DUF1878 family protein from Bacillaceae: predicting which mutations suit a minibinder

The target is a DUF1878 family protein from Bacillaceae, and the binder is a two-helix minibinder.

Target sequence: MDINEVMKRMNKLEYHQKLLLKVIENRNLEFFKLIVEKSLTEREVKDFFRLCEELSMELEEQKAEGFVYFHPLYNKFKYGLHKNLEPKEVVQACLAQGLFSSLMSEFVKYP

Starting binder sequence: HMSEEERQRREEEQRRRRAEARRAFREFRRAARRFREGNGSLEAGVKFVEYMERFLANFLEELSEEEQ

The two are predicted to dock like this:
Amino acid sequence: MDINEVMKRMNKLEYHQKLLLKVIENRNLEFFKLIVEKSLTEREVKDFFRLCEELSMELEEQKAEGFVYFHPLYNKFKYGLHKNLEPKEVVQACLAQGLFSSLMSEFVKYP
Amino acid sequence: HMSEEERQRREEEQRRRRAEARRAFREFRRAARRFREGNGSLEAGVKFVEYMERFLANFLEELSEEEQ
Repeated sequence: MDINEVMKRMNKLEYHQKLLLKVIENRNLEFFKLIVEKSLTEREVKDFFRLCEELSMELEEQKAEGFVYFHPLYNKFKYGLHKNLEPKEVVQACLAQGLFSSLMSEFVKYP
Repeated sequence: HMSEEERQRREEEQRRRRAEARRAFREFRRAARRFREGNGSLEAGVKFVEYMERFLANFLEELSEEEQ
């Protein structure tokens, strides 16, 4: 293991310990627990948030147009997820932590 | 039927584990800073990273058990 790899792993550990310090104070932070469990980096979490922000905007636009079926958005979500994240598990963790509630309330309806 | 003494013992054990975790995280942050500033060897950095990875995995597992 070289110095670049050690630095990468140290950065990830610093991120994860910050998340766990929050979880110690607030046990409903299921998404943060999932991130540490699945070993995602801070960059990968930022990418996930960006995906959900974009999908949330699309959801609101489609609702305004009268759409009531959002399976294509759920497909974008599933195919845009990090390989270590399972869609159903992520949806439940986000709902438990209060993240992207409108979006995840729609996604929980789909198999 | 759980006794009050058993509940208090579990709560004290949880508090002790959390205090140990906060202390370990503080020590980790100090060691990471020293390594970034060039004050640690690569081999020491490898051993420390591997230690902290195991520590976090065990801590997360213990948190999950407390919720059951």

Both the structures and the effects on binding described here are computed from models, and none has been tested by experiment.

Problem: The starting design is the best design so far. The first candidate carries the mutations Glu53Tyr and Glu66Gln, both in the binder's second helix. Glu53 forms a salt bridge with the target's Arg9 and lies against its Leu13; Glu66 forms a salt bridge with the target's Arg27. What happens when both acids go?

Solution: The pair is predicted to be strongly harmful, so the starting design stays. The model no longer places the binder dependably, so no new contacts can be read for Tyr53 or Gln66. A likely reason is that two negative charges facing target arginines are lost together; which loss matters more is unknown.

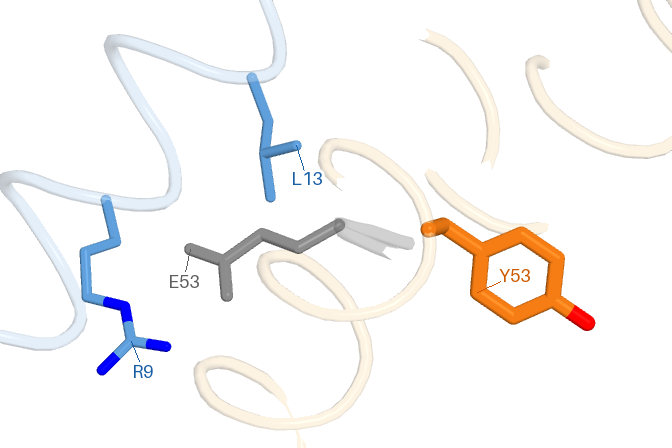
Close-up of Glu53Tyr laid onto the earlier design's pose, with the old side chain gray, the new one orange and the target's Arg9 and Leu13 blue. In every panel, a dashed line is a polar contact in that particular model; the description keeps to bonds found in a majority of the models.

Problem: The next candidate combines Phe25Tyr in helix 1 with Glu67Gln near the end of helix 2. Phe25 rests on the target's Gln17, Leu20 and Leu21. Glu67 pairs with the target's Lys33 but also sits near its Glu30, a like charge. Does added polarity pay here?

Solution: It is predicted to be harmful, and the best design so far is unchanged. Tyr25 touches Lys18 and no longer Leu20, while Gln67 hydrogen-bonds to Lys33 and to the backbone of Arg27. Perhaps the tyrosine hydroxyl is poorly suited to a spot lined by leucines, though the two mutations are not separated.

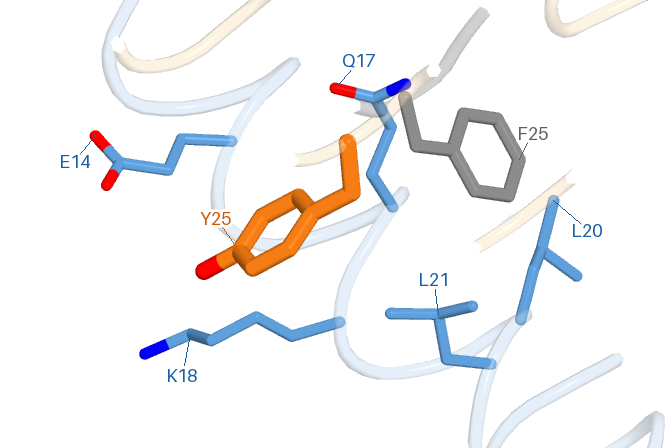
Close-up of Phe25Tyr with the target's Glu14, Gln17, Lys18, Leu20 and Leu21.

Problem: Two neighbors in helix 1 change next: Phe28Tyr and Arg29Lys. Phe28 packs against the target's Leu13, Glu14 and Gln17, and Arg29 hydrogen-bonds to Gln17. Both replacements resemble the originals. Is that enough?

Solution: Apparently not: this candidate is predicted to be harmful and is set aside. Tyr28 gains a hydrogen bond to the backbone of the target's Met10 but loses its contact with Glu14, and Lys29 only grazes Gln17. The new bond evidently does not make up for the rest, possibly because Tyr28 brings a polar group to a largely apolar contact.

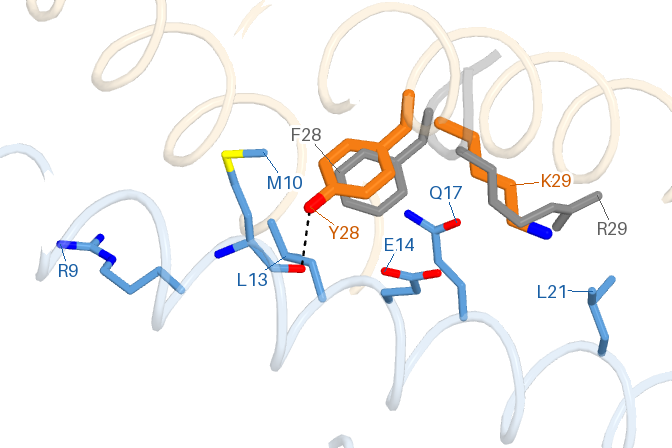
Close-up of Phe28Tyr and Arg29Lys with the target's Arg9, Met10, Leu13, Glu14, Gln17 and Leu21.

Problem: Consider Val49Arg with Glu53Lys, both in helix 2. Val49 nestles against the target's Arg9, Met10 and Leu13; Glu53 holds the salt bridge to Arg9. How does the interface take two positive charges?

Solution: Badly, by a wide margin. The pair is predicted to be strongly harmful, the placement becomes unreliable, and the best design so far remains the starting one. The probable cause is repulsion, since both new side chains carry the same charge as the target's Arg9.

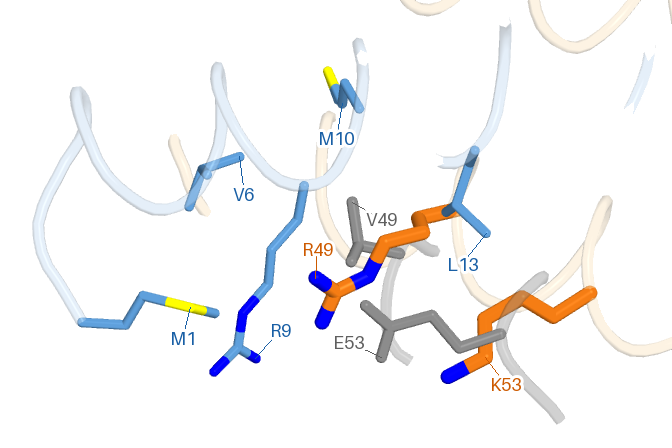
Close-up of Val49Arg and Glu53Lys with the target's Met1, Val6, Arg9, Met10 and Leu13.

Problem: Now Arg36Glu in helix 1 is joined by Phe59Trp in helix 2. Arg36 lies on the target's Met7, hydrogen-bonds to Asn11 and forms a salt bridge with Glu14. Phe59 packs on Leu20 and Ile24. What does this candidate do?

Solution: It is predicted to be strongly harmful and is not kept. Again the model finds no trustworthy arrangement, so the new contacts are unknown. Arg36Glu would set a negative charge near the target's Glu14, a plausible source of repulsion; the larger Trp59 may contribute too.

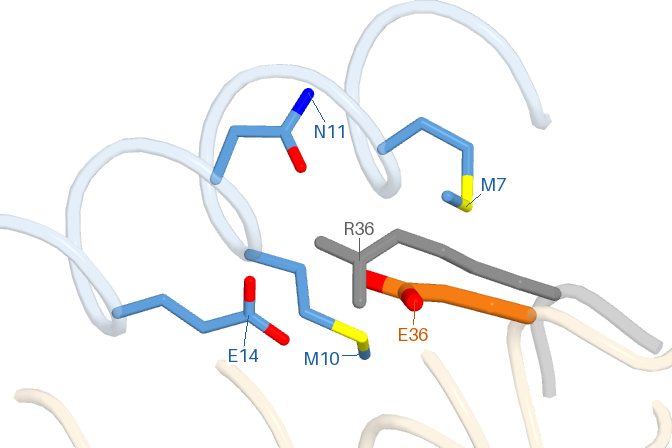
Close-up of Arg36Glu with the target's Met7, Met10, Asn11 and Glu14.

Problem: The next candidate trims helix 2 twice, with Phe48Leu and Met52Gly. Phe48 contacts the target's Met10, and Met52 contacts Leu13. Glycine usually loosens a helix. Is the trimming tolerated?

Solution: More than tolerated: it is predicted to be helpful, and both mutations are carried forward. Leu48 and Gly52 now make only slight contact with Met10 and Leu13, but the binder's Ala32 and Arg36 reach Met10 and its Leu56 reaches His16. Smaller side chains may let their neighbors settle closer, though the contacts do not settle the matter or show which mutation helps.

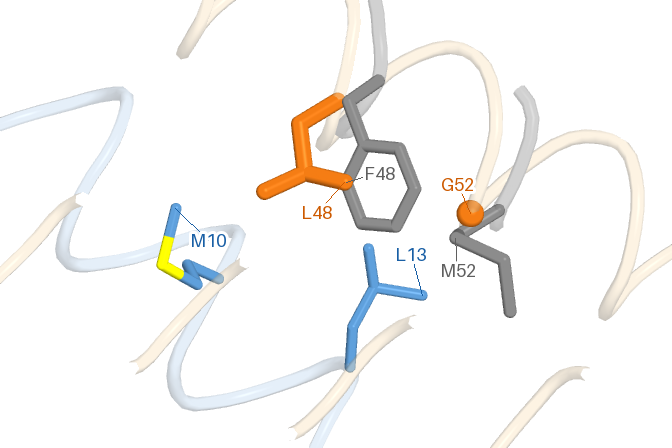
Close-up of Met52Gly and Phe48Leu with the target's Met10 and Leu13.

Problem: On this updated best design, Glu53Ala is combined with Leu60Ile, both in helix 2. Glu53 still bridges to the target's Arg9 and touches Leu13. Leu60 packs on Leu20, Val36 and Glu37. Can the interface spare the acid if the other change is so mild?

Solution: The prediction is strongly harmful, and the best design so far stands. No dependable placement survives for either new residue. Alanine has no charge to offer Arg9, which may explain much of the loss, but Leu60Ile is not tested alone.

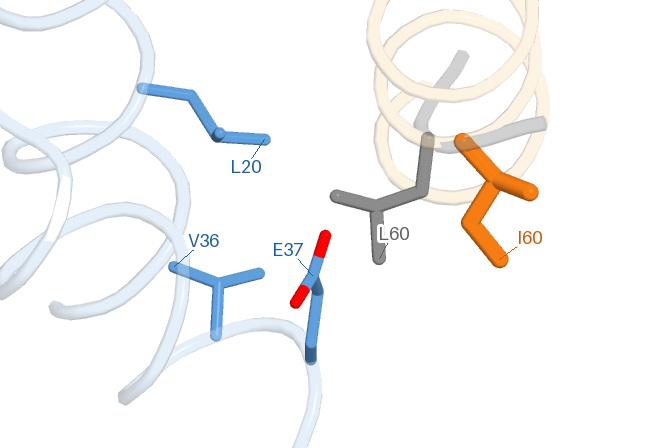
Close-up of Leu60Ile laid onto the earlier design's pose, with the target's Leu20, Val36 and Glu37.

Problem: Arg29Ile in helix 1 comes with Glu67Asp in helix 2. In the current best design Arg29 makes only light contact with the target's Glu14, Gln17 and Leu21, while Glu67 bridges to Arg27 and Lys33. What should one expect?

Solution: Little change: the pair is predicted to be harmless, without a gain that would replace the best design so far. Ile29 packs on Glu14, Gln17 and Lys18, and Asp67 keeps both salt bridges. The shorter acid still supplies the negative charge, which fits the neutral result.

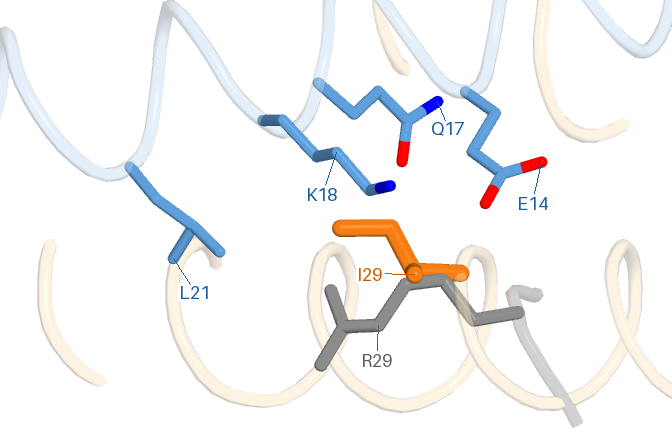
Close-up of Arg29Ile with the target's Glu14, Gln17, Lys18 and Leu21.

Problem: Phe28His and Leu56Met are tried together. Phe28 now packs on the target's Met10, Leu13, Glu14 and Gln17; Leu56, in helix 2, packs on Leu13, His16, Leu20 and Val36. Will this candidate hold its ground?

Solution: It loses some, being predicted to be harmful, and is dropped. His28 hydrogen-bonds to Gln17 but gives up Met10 and Glu14, whereas Met56 keeps all of leucine's contacts and adds Gln17. The smaller, more polar histidine may fill this apolar spot less well.

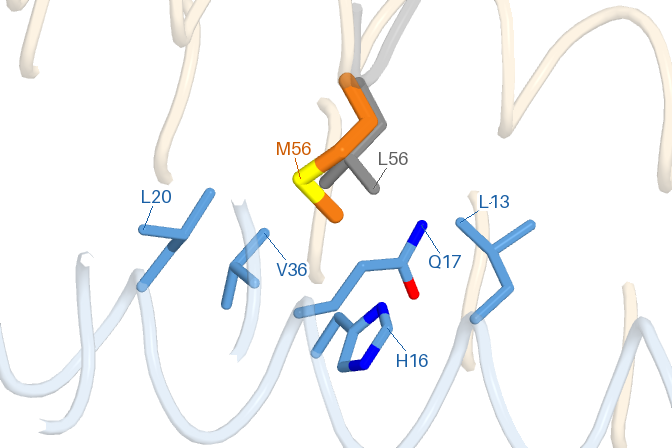
Close-up of Leu56Met with the target's Leu13, His16, Gln17, Leu20 and Val36.

Problem: Phe28 changes again, now as Phe28Leu, alongside Glu67Gln. The phenylalanine has the same four target neighbors as before, and Glu67 bridges to Arg27 and Lys33. Does a purely apolar replacement serve better?

Solution: No, this candidate too is predicted to be harmful, leaving the best design so far in place. Leu28 scarcely reaches Gln17, and Gln67 keeps only a hydrogen bond to Lys33. Leucine is smaller than phenylalanine and lacks its flat ring, so lost contact area is a reasonable explanation.

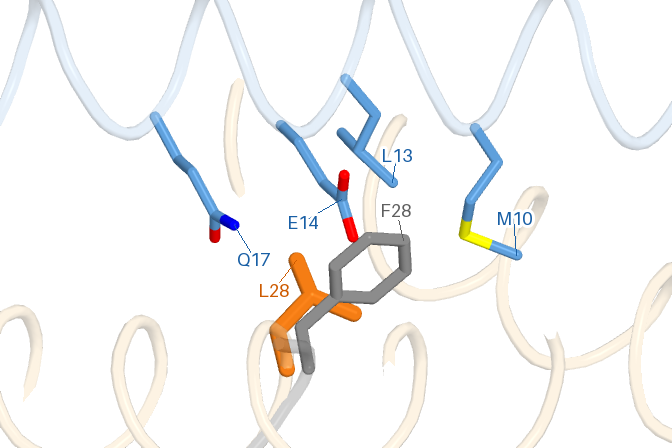
Close-up of Phe28Leu with the target's Met10, Leu13, Glu14 and Gln17.

Problem: A gentler change to the acids follows: Glu53Gln and Glu66Asp. Glu53 bridges to the target's Arg9 and touches Leu13, and Glu66 bridges to Arg27. One mutation removes a charge, the other shortens its side chain. Is either loss felt?

Solution: Together they are predicted to be harmful, and neither is kept. Gln53 still lies on Leu13 but has no salt bridge, and Asp66 only brushes Arg27. Weaker attraction to the two arginines is the likely reason, with the shares of blame unresolved.

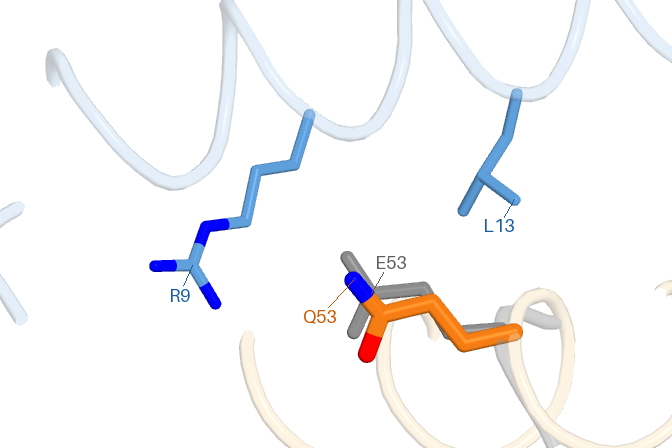
Close-up of Glu53Gln with the target's Arg9 and Leu13.

Problem: Phe35Ile, late in helix 1, is paired with Leu42Val, early in helix 2. Phe35 covers the target's Ile3, Val6, Met7 and Met10, and Leu42 covers Asp2 and Ile3. How costly is the slimming?

Solution: Hardly at all, since the pair is predicted to be harmless; the best design so far is still retained. Ile35 keeps only Met10, while Val42 keeps both its neighbors. The lost contacts would suggest a penalty, and the model does not show why none appears.

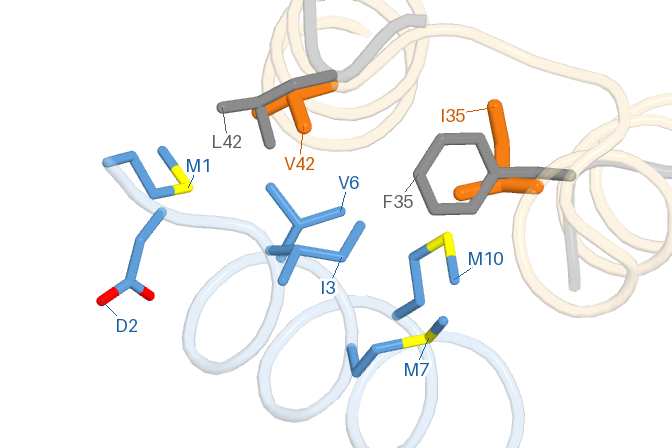
Close-up of Phe35Ile and Leu42Val with the target's Met1, Asp2, Ile3, Val6, Met7 and Met10.

Problem: Arg18Tyr in helix 1 joins Leu56Lys in helix 2. Arg18 rests on the target's Ile24 but sits near Arg27, a like charge. Leu56 packs on Leu13, His16, Leu20 and Val36. Would you accept this exchange?

Solution: The model does: the candidate is predicted to be helpful and becomes the best design so far. Tyr18 keeps Ile24 and hydrogen-bonds to Arg27; Lys56 hydrogen-bonds to His16 and still touches Val36. Relief of the repulsion at Arg27 may help, but the gain belongs to the pair.

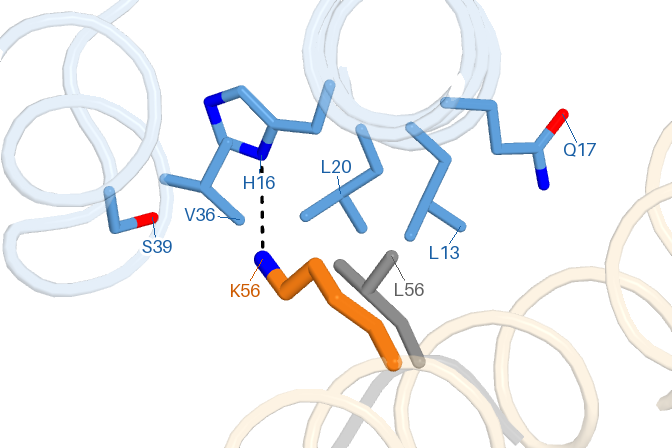
Close-up of Leu56Lys with the target's Leu13, His16, Gln17, Leu20, Val36 and Ser39.

Problem: Phe25Tyr returns in this new background, with Ala32Ile beside it in helix 1. Phe25 packs on the target's Gln17, Leu20 and Leu21, and Ala32 lightly meets Met10 and Glu14. Does the changed setting alter the answer?

Solution: The candidate is predicted to be strongly harmful and is rejected. Tyr25 again exchanges Leu20 for Lys18, and Ile32 packs on Met10. A polar hydroxyl near leucines remains a possible problem, while the bulk of Ile32 may add another.

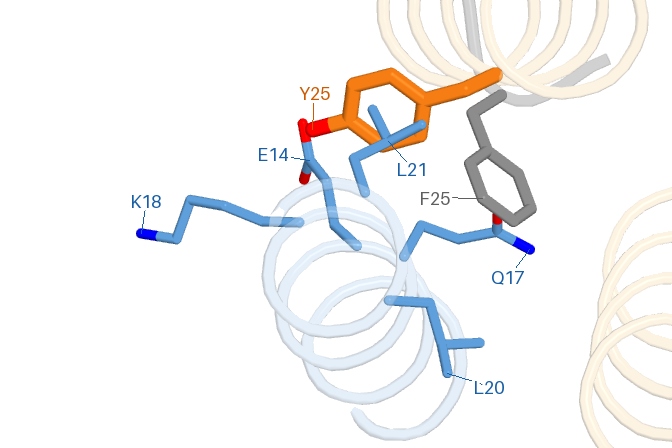
Close-up of Phe25Tyr with the target's Glu14, Gln17, Lys18, Leu20 and Leu21.

Problem: Two conservative changes in helix 2 come next, Val46Ile and Glu50Asp. Val46 packs on the target's Met1; Glu50 has no lasting contact with the target. Do they matter?

Solution: They are predicted to be harmless, and the best design so far is kept as it is. Ile46 still packs on Met1 and Asp50 still has no stable partner. Both replacements preserve the original character, apolar in one case and acidic in the other, which suits the flat result.

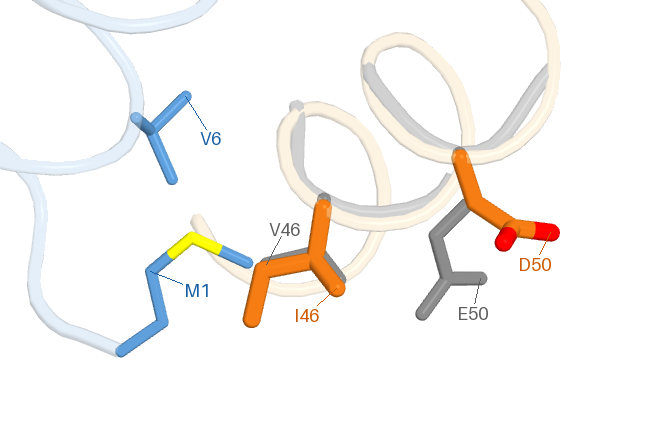
Close-up of Val46Ile and Glu50Asp with the target's Met1 and Val6.

Problem: Finally, Lys47Ala and Glu67Asn alter helix 2. Lys47 has no steady target contact, while Glu67 bridges to the target's Arg27 and Lys33. Is that double salt bridge essential?

Solution: Seemingly not, as the pair is predicted to be harmless, though it brings no improvement and is not adopted. Asn67 barely meets Arg27 and Lys33, and Ala47 makes no contact. Glu66 nearby still offers a negative charge to Arg27, which may soften the loss.

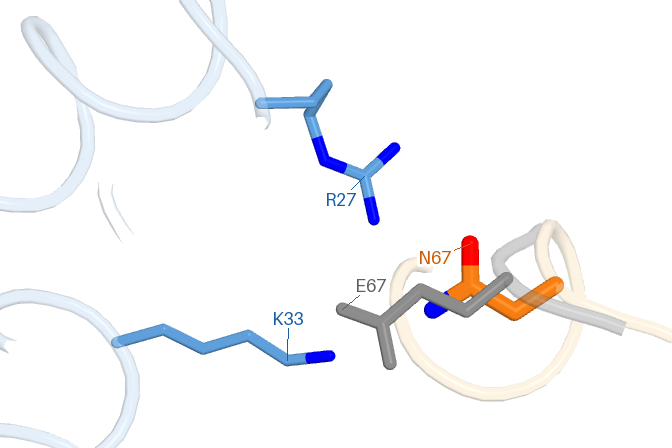
Close-up of Glu67Asn with the target's Arg27 and Lys33.

The overall best design therefore carries Arg18Tyr, Phe48Leu, Met52Gly and Leu56Lys, and its predicted improvement over the start is large.

Final binder sequence: HMSEEERQRREEEQRRRYAEARRAFREFRRAARRFREGNGSLEAGVKLVEYGERFKANFLEELSEEEQ

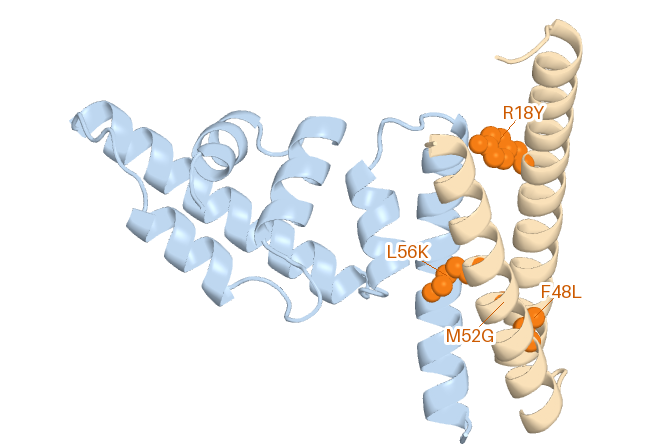
The whole final complex, with the target pale blue, the binder pale orange and the side chains that differ from the start shown as orange spheres.

What the predictions favor is an apolar core framed by matched charges. In helix 1, positions 25 and 28 favor phenylalanine against the target's Leu13, Gln17, Leu20 and Leu21; every replacement tried there sits in a harmful pair. Position 35 accepts isoleucine alongside Leu42Val. In helix 2, Glu53 facing Arg9 and Glu66 facing Arg27 look worth keeping, and Arg36 suits Glu14, although these too were changed only in pairs. Position 67 is more forgiving: aspartate and asparagine appear in harmless pairs, glutamine in harmful ones. Tyrosine at 18 and lysine at 56 are favored together, as are the smaller residues at 48 and 52. The things to avoid are positive charge near Arg9, negative charge near Glu14, and polar or undersized substitutes for Phe28.